Designing a minibinder against a DUF3310 domain-containing protein

The target is a DUF3310 domain-containing protein, or possibly one domain of it. Its binding site is mostly helical, with a hydrophobic patch beside a cluster of positive charges.

Target sequence: MAVRALDVQEGGDHYKNLVIQPVEYIHKNGIGFCEGSAIKYLTRWRSKGGIEDLRKAKHFIDLLIEMEQGKKEAK

Starting binder, 83 residues: DNVSVEELQQMFRQRRSAEESVGSPLRPTLEQLSPDVFLLTVEVGGRAFSRIMDASKLTSFEAQVLISQVWDRAEDRLRELQQ

Co-folded model of the target and the binder:
Amino acid sequence: MAVRALDVQEGGDHYKNLVIQPVEYIHKNGIGFCEGSAIKYLTRWRSKGGIEDLRKAKHFIDLLIEMEQGKKEAK
Amino acid sequence: DNVSVEELQQMFRQRRSAEESVGSPLRPTLEQLSPDVFLLTVEVGGRAFSRIMDASKLTSFEAQVLISQVWDRAEDRLRELQQ
Repeated sequence: MAVRALDVQEGGDHYKNLVIQPVEYIHKNGIGFCEGSAIKYLTRWRSKGGIEDLRKAKHFIDLLIEMEQGKKEAK
Repeated sequence: DNVSVEELQQMFRQRRSAEESVGSPLRPTLEQLSPDVFLLTVEVGGRAFSRIMDASKLTSFEAQVLISQVWDRAEDRLRELQQ
């Protein structure tokens, strides 16, 4: 576990009140960057970024789909 | 296992494209200082939030966390400007 990074949360006071921190869930389950980014934005959108966070989460899901489709077409 | 330079650059590009998709005023840059070392900066509202990222010393998860932290700082600044 990357304890040192988890011990210092910059700009993230709204995560402190959660029963399970998103970064902890992402780390312990080996969740990838695109999936983890989407989870982060979905977790906080009501308290921080609003609809724009939902659009960003959707964008990361779209990126993940494109990458998975590209693997089927690669080479 | 440490993050590759290619993976670090990809994480950055994916974050940048998400900001572009919403027309964000955040201005992210990733400057290569040496083969494995980068300066990540996100600018907004006259402020710059930066972190040195040494791919030779970071796991993939650690890189993800550091990138997220720089973005969180810049996003908080943006929110202050909009209030």

The binder's first helix lies against target Phe33, His59, Phe60 and Leu63, while its second brings acidic side chains to target Lys40, Arg44, Lys48 and Lys56. Every structure and binding effect described here is computed rather than measured. Mutations are always in the binder, and the partners they touch are in the target.

1. Q: Gln14, in the first helix, rests against target Phe33 and Leu63. Is the Q14M mutant a stronger or weaker binder than the starting design?

A: Stronger, by prediction. Met14 keeps both partners and adds target Cys34 and Met67, while binder Phe61 gains target Leu6. A flexible nonpolar side chain probably suits this greasy patch better than an amide. Q14M is carried forward.

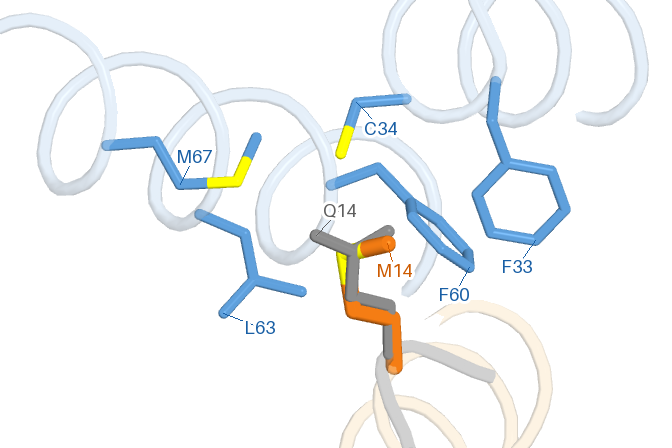
Q14M, with the old side chain gray, the new one orange, and target Phe33, Cys34, Phe60, Leu63 and Met67 blue. Here and below, any dashes link polar atoms that lie close in one sampled model; the text goes by what most predictions agree on, which may be fewer bonds.

2. Q: In the second helix, Glu62 has no lasting partner, Gln64 touches target Phe33, and Glu75 pairs with target Lys40, Arg44, Lys48 and Lys56 and hydrogen-bonds to Tyr41. What happens to binding with E62W, Q64L and E75M?

A: Predicted binding gets much weaker. Trp62 finds no partner and Leu64 adds target Ile26, but Met75 only grazes Lys56. Losing the charged network is the likeliest cause, though no mutation is isolated.

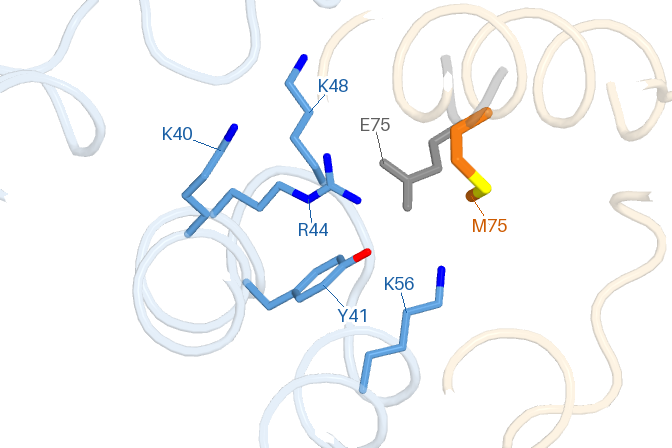
E75M beside target Lys40, Tyr41, Arg44, Lys48 and Lys56.

3. Q: Met14 sits in the hydrophobic patch. In the second helix, Phe61 touches target Leu6, Val23, Ile26 and His27, and Arg73 pairs with target Glu10. Do M14E, F61V and R73Q impair binding?

A: Yes, modelled binding is severely impaired. Glu14 loses target Met67, Val61 reaches only His27, and Gln73 loses the salt bridge. A charge among nonpolar groups and the missing aromatic ring could both be costly.

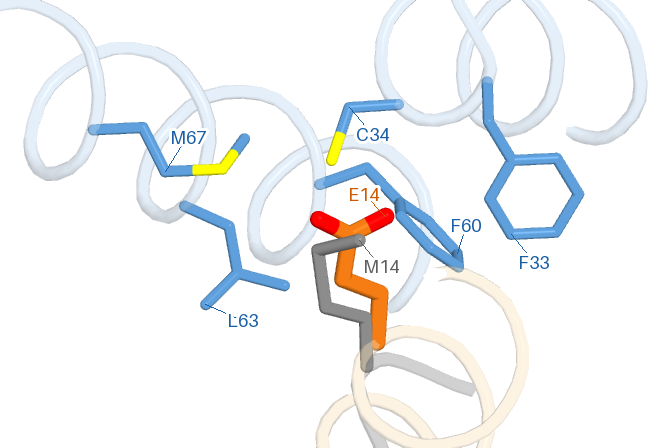
M14E among target Phe33, Cys34, Phe60, Leu63 and Met67.

4. Q: Arg15, in the first helix, lies against target Phe33 and Phe60 and hydrogen-bonds to Ser37 and Tyr41. In the second, Gln69 skims the target's N-terminal stretch and Asp72 pairs with target Lys40 and Arg44. True or false: R15K, Q69L and D72P would cost some binding.

A: True, the prediction is a loss. Lys15 keeps only the Tyr41 bond, Leu69 has no stable contact, and Pro72 merely brushes target Lys48. Proline removes the salt bridges and may distort the helix, although its share of the loss is unknown.

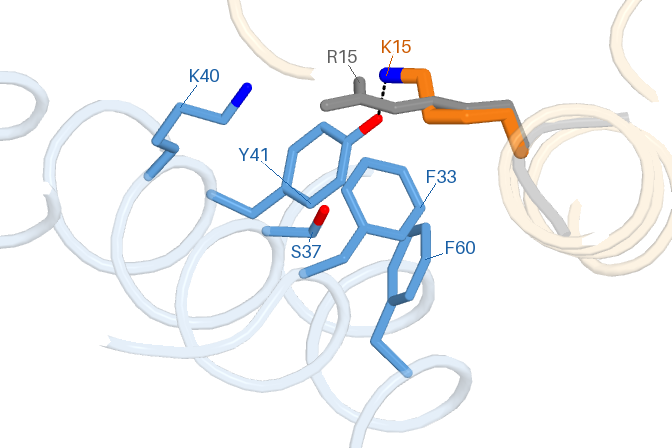
R15K near target Phe33, Ser37, Lys40, Tyr41 and Phe60.

5. Q: In the first helix, Ser17 hydrogen-bonds to target His59, and Ala18 nestles against His59 and Phe60. Binder Glu75 engages the positive cluster. Imagine a version differing from the best design so far only by S17P, A18S and E75F. How would its affinity compare?

A: Its expected affinity is far lower. The mutant cannot be placed reliably on the target, so contacts cannot explain the result. A proline within a helix and the loss of the acid at 75 are plausible causes.

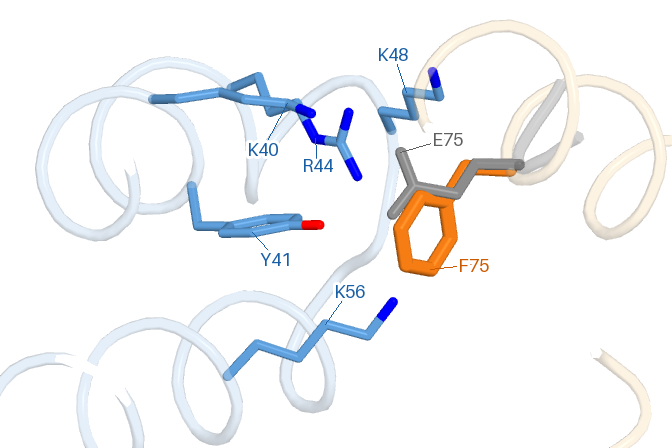
E75F, laid onto the earlier design's pose, near target Lys40, Tyr41, Arg44, Lys48 and Lys56.

6. Q: Arg15 touches target Phe33 and Phe60, bonds to Ser37 and Tyr41, and lies near Lys40. Is the R15M mutant a stronger or weaker binder than the best design so far?

A: It is predicted to be stronger. Met15 keeps both aromatic partners without the hydrogen bonds. Removing a positive charge near target Lys40 probably outweighs their loss. R15M is kept alongside Q14M.

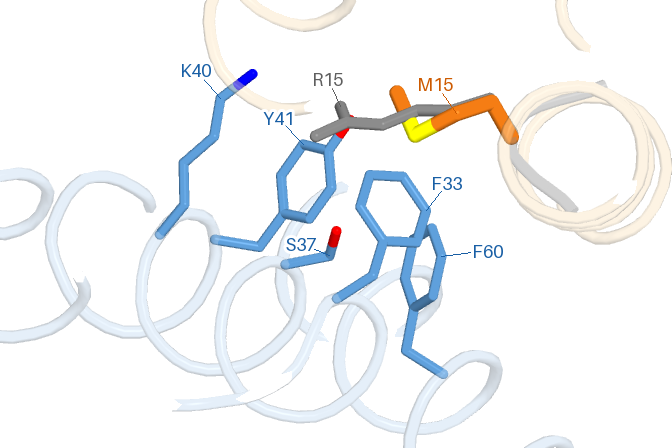
R15M near target Phe33, Ser37, Lys40, Tyr41 and Phe60.

7. Q: Met14 now contacts target Phe33, Cys34 and Leu63. What happens to binding if we go with M14L?

A: Very little; computed binding is roughly unchanged. Leu14 holds those partners and reaches target Met67, while binder Ala18 loses its contact with His59. Either nonpolar side chain seems to serve, and Met14 stays.

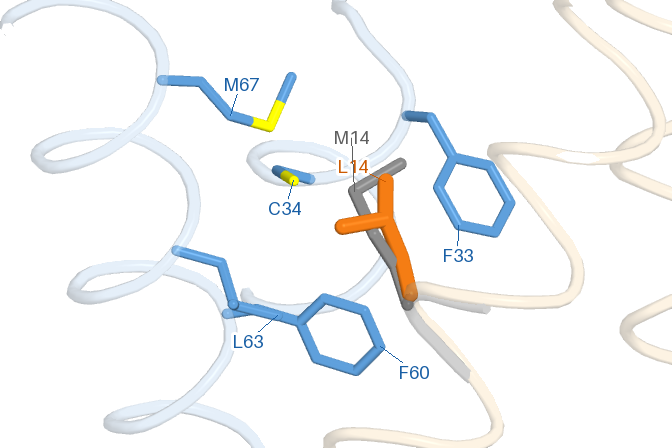
M14L among target Phe33, Cys34, Phe60, Leu63 and Met67.

8. Q: In the first helix, Ser21 leans on target His59 and Val22 on target Arg55 and Lys56. Binder Gln64 meets Phe33. Do S21T, V22S and Q64M impair binding?

A: Yes, predicted binding is impaired. Met64 adds target Ile26, but Thr21 hardly reaches His59 and Ser22 only grazes Glu52. Looser packing along this part of the first helix may be responsible.

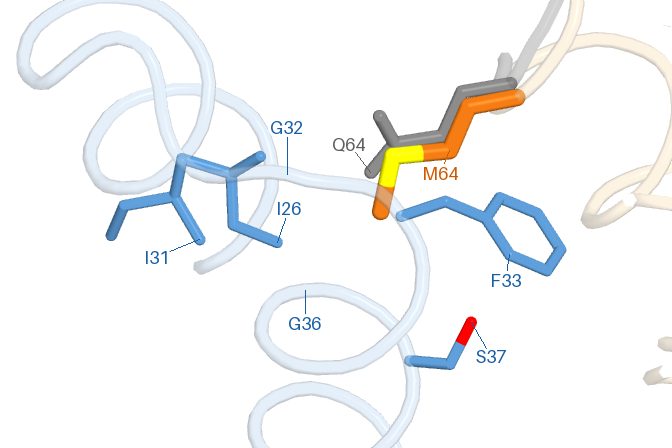
Q64M near target Ile26, Ile31, Gly32, Phe33, Gly36 and Ser37.

9. Q: Gln64 rests on target Phe33. True or false: Q64M alone would cost the binder some of its binding.

A: False; modelled binding is retained. Met64 touches target Ile26, Phe33 and Gly36 without a clear benefit, so it is not adopted here. This points to S21T, V22S or both as the source of the previous mutant's loss.

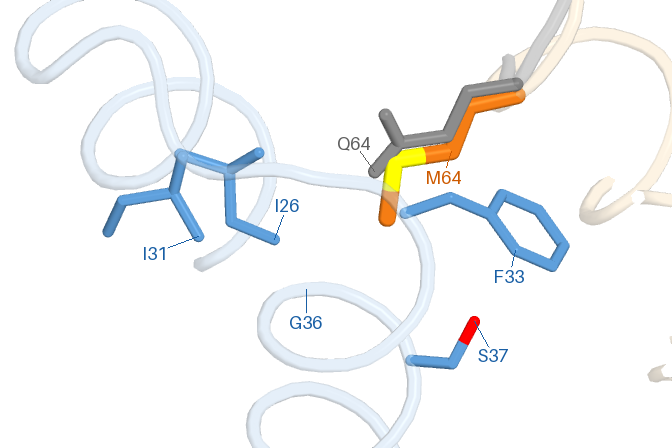
Q64M near target Ile26, Ile31, Phe33, Gly36 and Ser37.

10. Q: In the second helix, Glu62 brushes target Val3, Val65 brushes target Val23, and Glu75 bonds to target Tyr41, Arg44, Lys48 and Lys56. Imagine adding only E62K, V65P and E75Q. How would affinity compare with the best design so far?

A: Predicted affinity is lower. Lys62 has no regular partner, and Pro65 still skims Val23. Gln75 hydrogen-bonds to Arg44 and touches Lys48 but cannot form salt bridges. Binder Phe61 and Arg79 also lose packing. The missing charge and a helix strained by proline may both contribute.

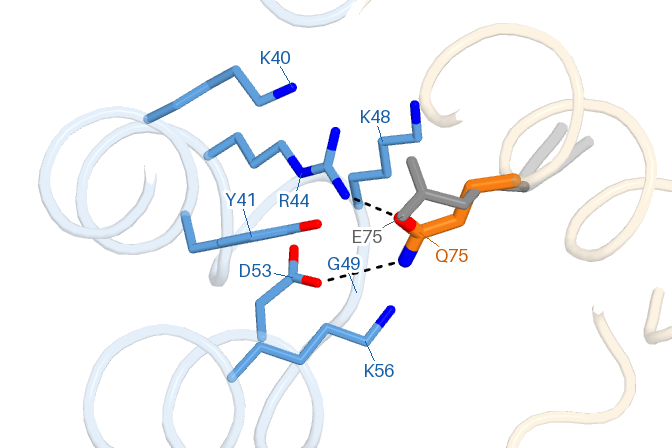
E75Q with target residues including Lys40, Tyr41, Arg44, Lys48 and Lys56.

11. Q: Met15 contacts target Phe33 and Phe60, Gln64 contacts Phe33, and Gln82, at the end of the second helix, has no lasting partner. Is the mutant with M15Q, Q64M and Q82R a stronger or weaker binder?

A: Stronger, as computed. Gln15 keeps Phe60 and hydrogen-bonds to target Tyr41, Met64 lies against Gly32 and Phe33, and Arg82 forms a salt bridge with target Glu52. Since Q64M alone changes little, the gain may come from that bridge or from bonding to Tyr41 without a positive charge, but neither is tested separately. All three mutations are carried forward.

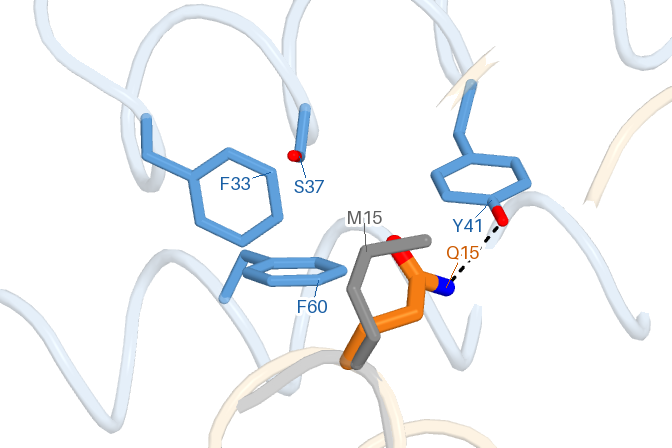
M15Q near target Phe33, Ser37, Tyr41 and Phe60.

12. Q: Ser17 bonds to target His59, Ala18 fits against His59 and Phe60, and Arg82 pairs with target Glu52. What happens to binding with S17D, A18P and R82N?

A: It is predicted to get much weaker. The binder shifts on the target: Asp17 only grazes Lys56 and His59, Pro18 loses Phe60, and Asn82 has no partner. Binder Glu19 also loses its salt bridge to Lys56. Proline may disturb the first helix, though the other mutations could matter too.

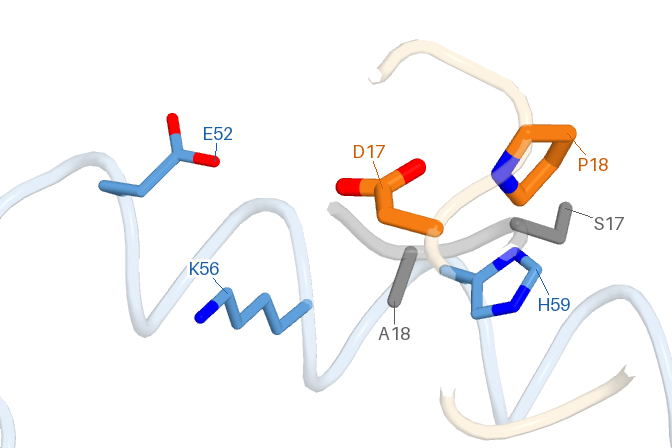
S17D and A18P near target Glu52, Lys56 and His59, with the old binder laid onto the new pose.

13. Q: In the best design so far, Met14 touches target Phe33, Cys34, Leu63 and Met67. Does M14L impair binding in this setting?

A: No, predicted binding is left intact. Leu14 has the same partners, again suggesting that the patch accepts either hydrophobic shape. Met14 remains.

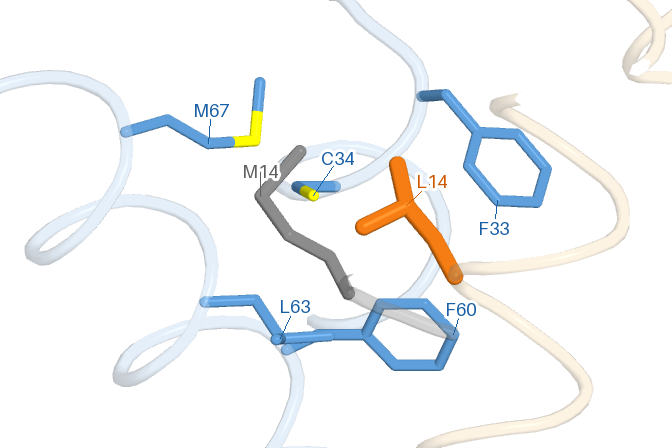
M14L beside target Phe33, Cys34, Phe60, Leu63 and Met67.

14. Q: Trp71, in the second helix, makes glancing contact with target Tyr41. True or false: W71F would cost some binding.

A: False; binding is expected to hold. Phe71 has no persistent target contact, and a few contacts lapse elsewhere. The larger ring apparently adds little at the interface, but the swap brings no gain and is not kept.

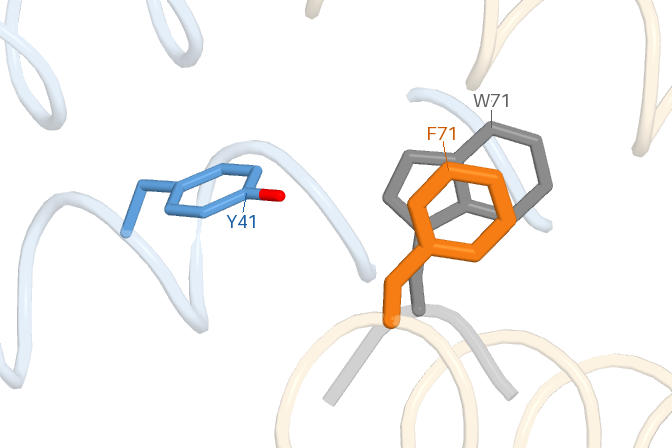
W71F beside target Tyr41.

15. Q: Thr29, in the first strand, makes no lasting contact with the target. Imagine a version that differs only by T29R. How would its affinity compare?

A: Modelled affinity is comparable. Arg29 finds no partner either, presumably because it lies away from the interface. Thr29 stays.

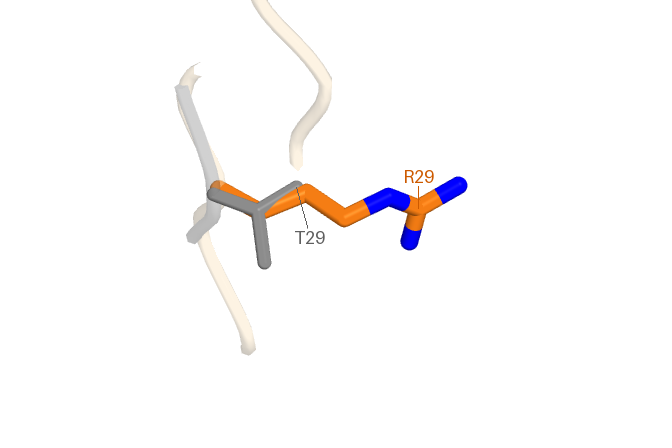
T29R, with no target residue close enough to draw.

16. Q: Arg51, in the third strand, has no regular target partner. Is the R51Q mutant a stronger or weaker binder than the best design so far?

A: Neither; the prediction puts them about on par. Gln51 is also out of contact, so this charge seems unimportant to the interface. Arg51 stays.

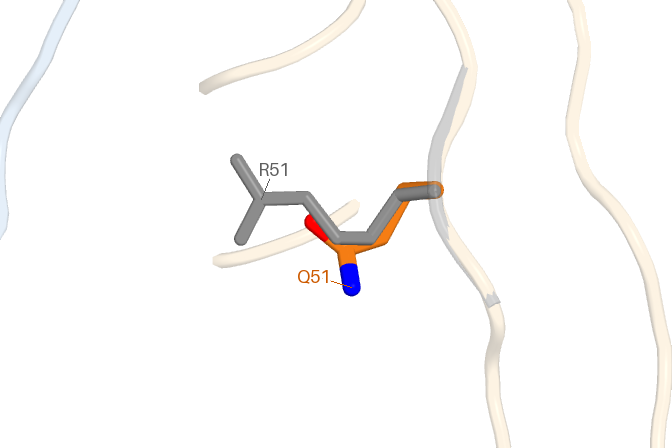
R51Q, with the old binder laid onto the new pose and no target residue near enough to draw.

17. Q: Ala18 sits against target His59 and Phe60. What happens to binding if we go with A18E?

A: Computed binding gets far weaker. Glu18 touches target Lys56 and His59, with a backbone hydrogen bond to the latter, but loses Phe60. Binder Ser21 comes off His59, and Val22 off target Glu52 and Arg55. The larger, charged side chain probably does not fit here and disrupts its neighbours' packing.

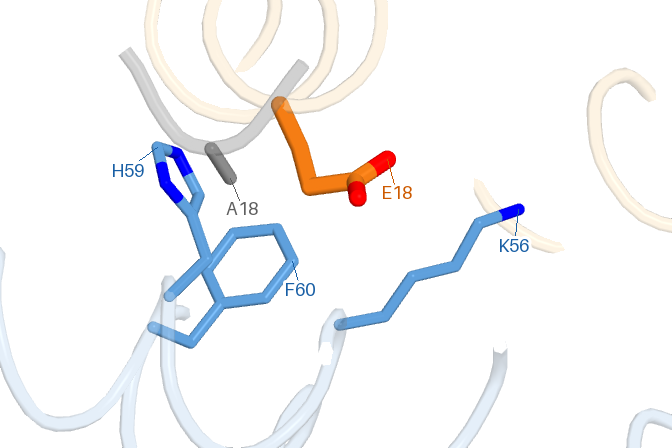
A18E beside target Lys56, His59 and Phe60.

The best design overall is mutant 11, which differs from the start by Q14M, R15Q, Q64M and Q82R. It is predicted to bind far better than the starting design, and its interface is modelled with confidence.

Final sequence: DNVSVEELQQMFRMQRSAEESVGSPLRPTLEQLSPDVFLLTVEVGGRAFSRIMDASKLTSFEAMVLISQVWDRAEDRLRELRQ

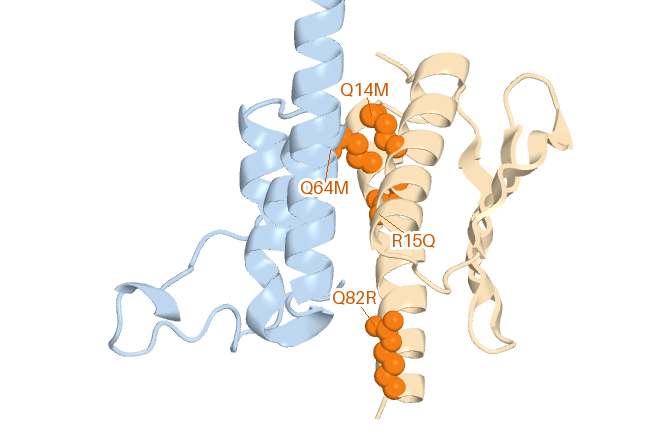
The final complex, with the target pale blue, the binder pale orange, and side chains that differ from the start as orange spheres.

What does this target want from a binder? Along the first helix, the predictions favor methionine or leucine at 14, against target Phe33, Cys34, Leu63 and Met67. They favor an uncharged residue such as methionine or glutamine at 15, near target Lys40, and a small alanine at 18, against His59 and Phe60. Binder Ser17, Glu19, Ser21 and Val22 complete this face.

Along the second helix, they favor acids at 72 and 75 for the target's positive cluster and an aromatic ring at 61, though this evidence comes from combined mutations. Binder Asp76 pairs with target Lys48, and Arg82 may help by reaching target Glu52. Position 64 accepts glutamine or methionine, and the swaps tried at 29, 51 and 71 make little difference.

The predictions argue against glutamate at 18 and, less directly, against charge at 14, looser packing at 21 and 22, or removing the acids at 72 and 75. Every mutant with a new proline in either helix is also predicted to bind more weakly, although each carries other mutations as well.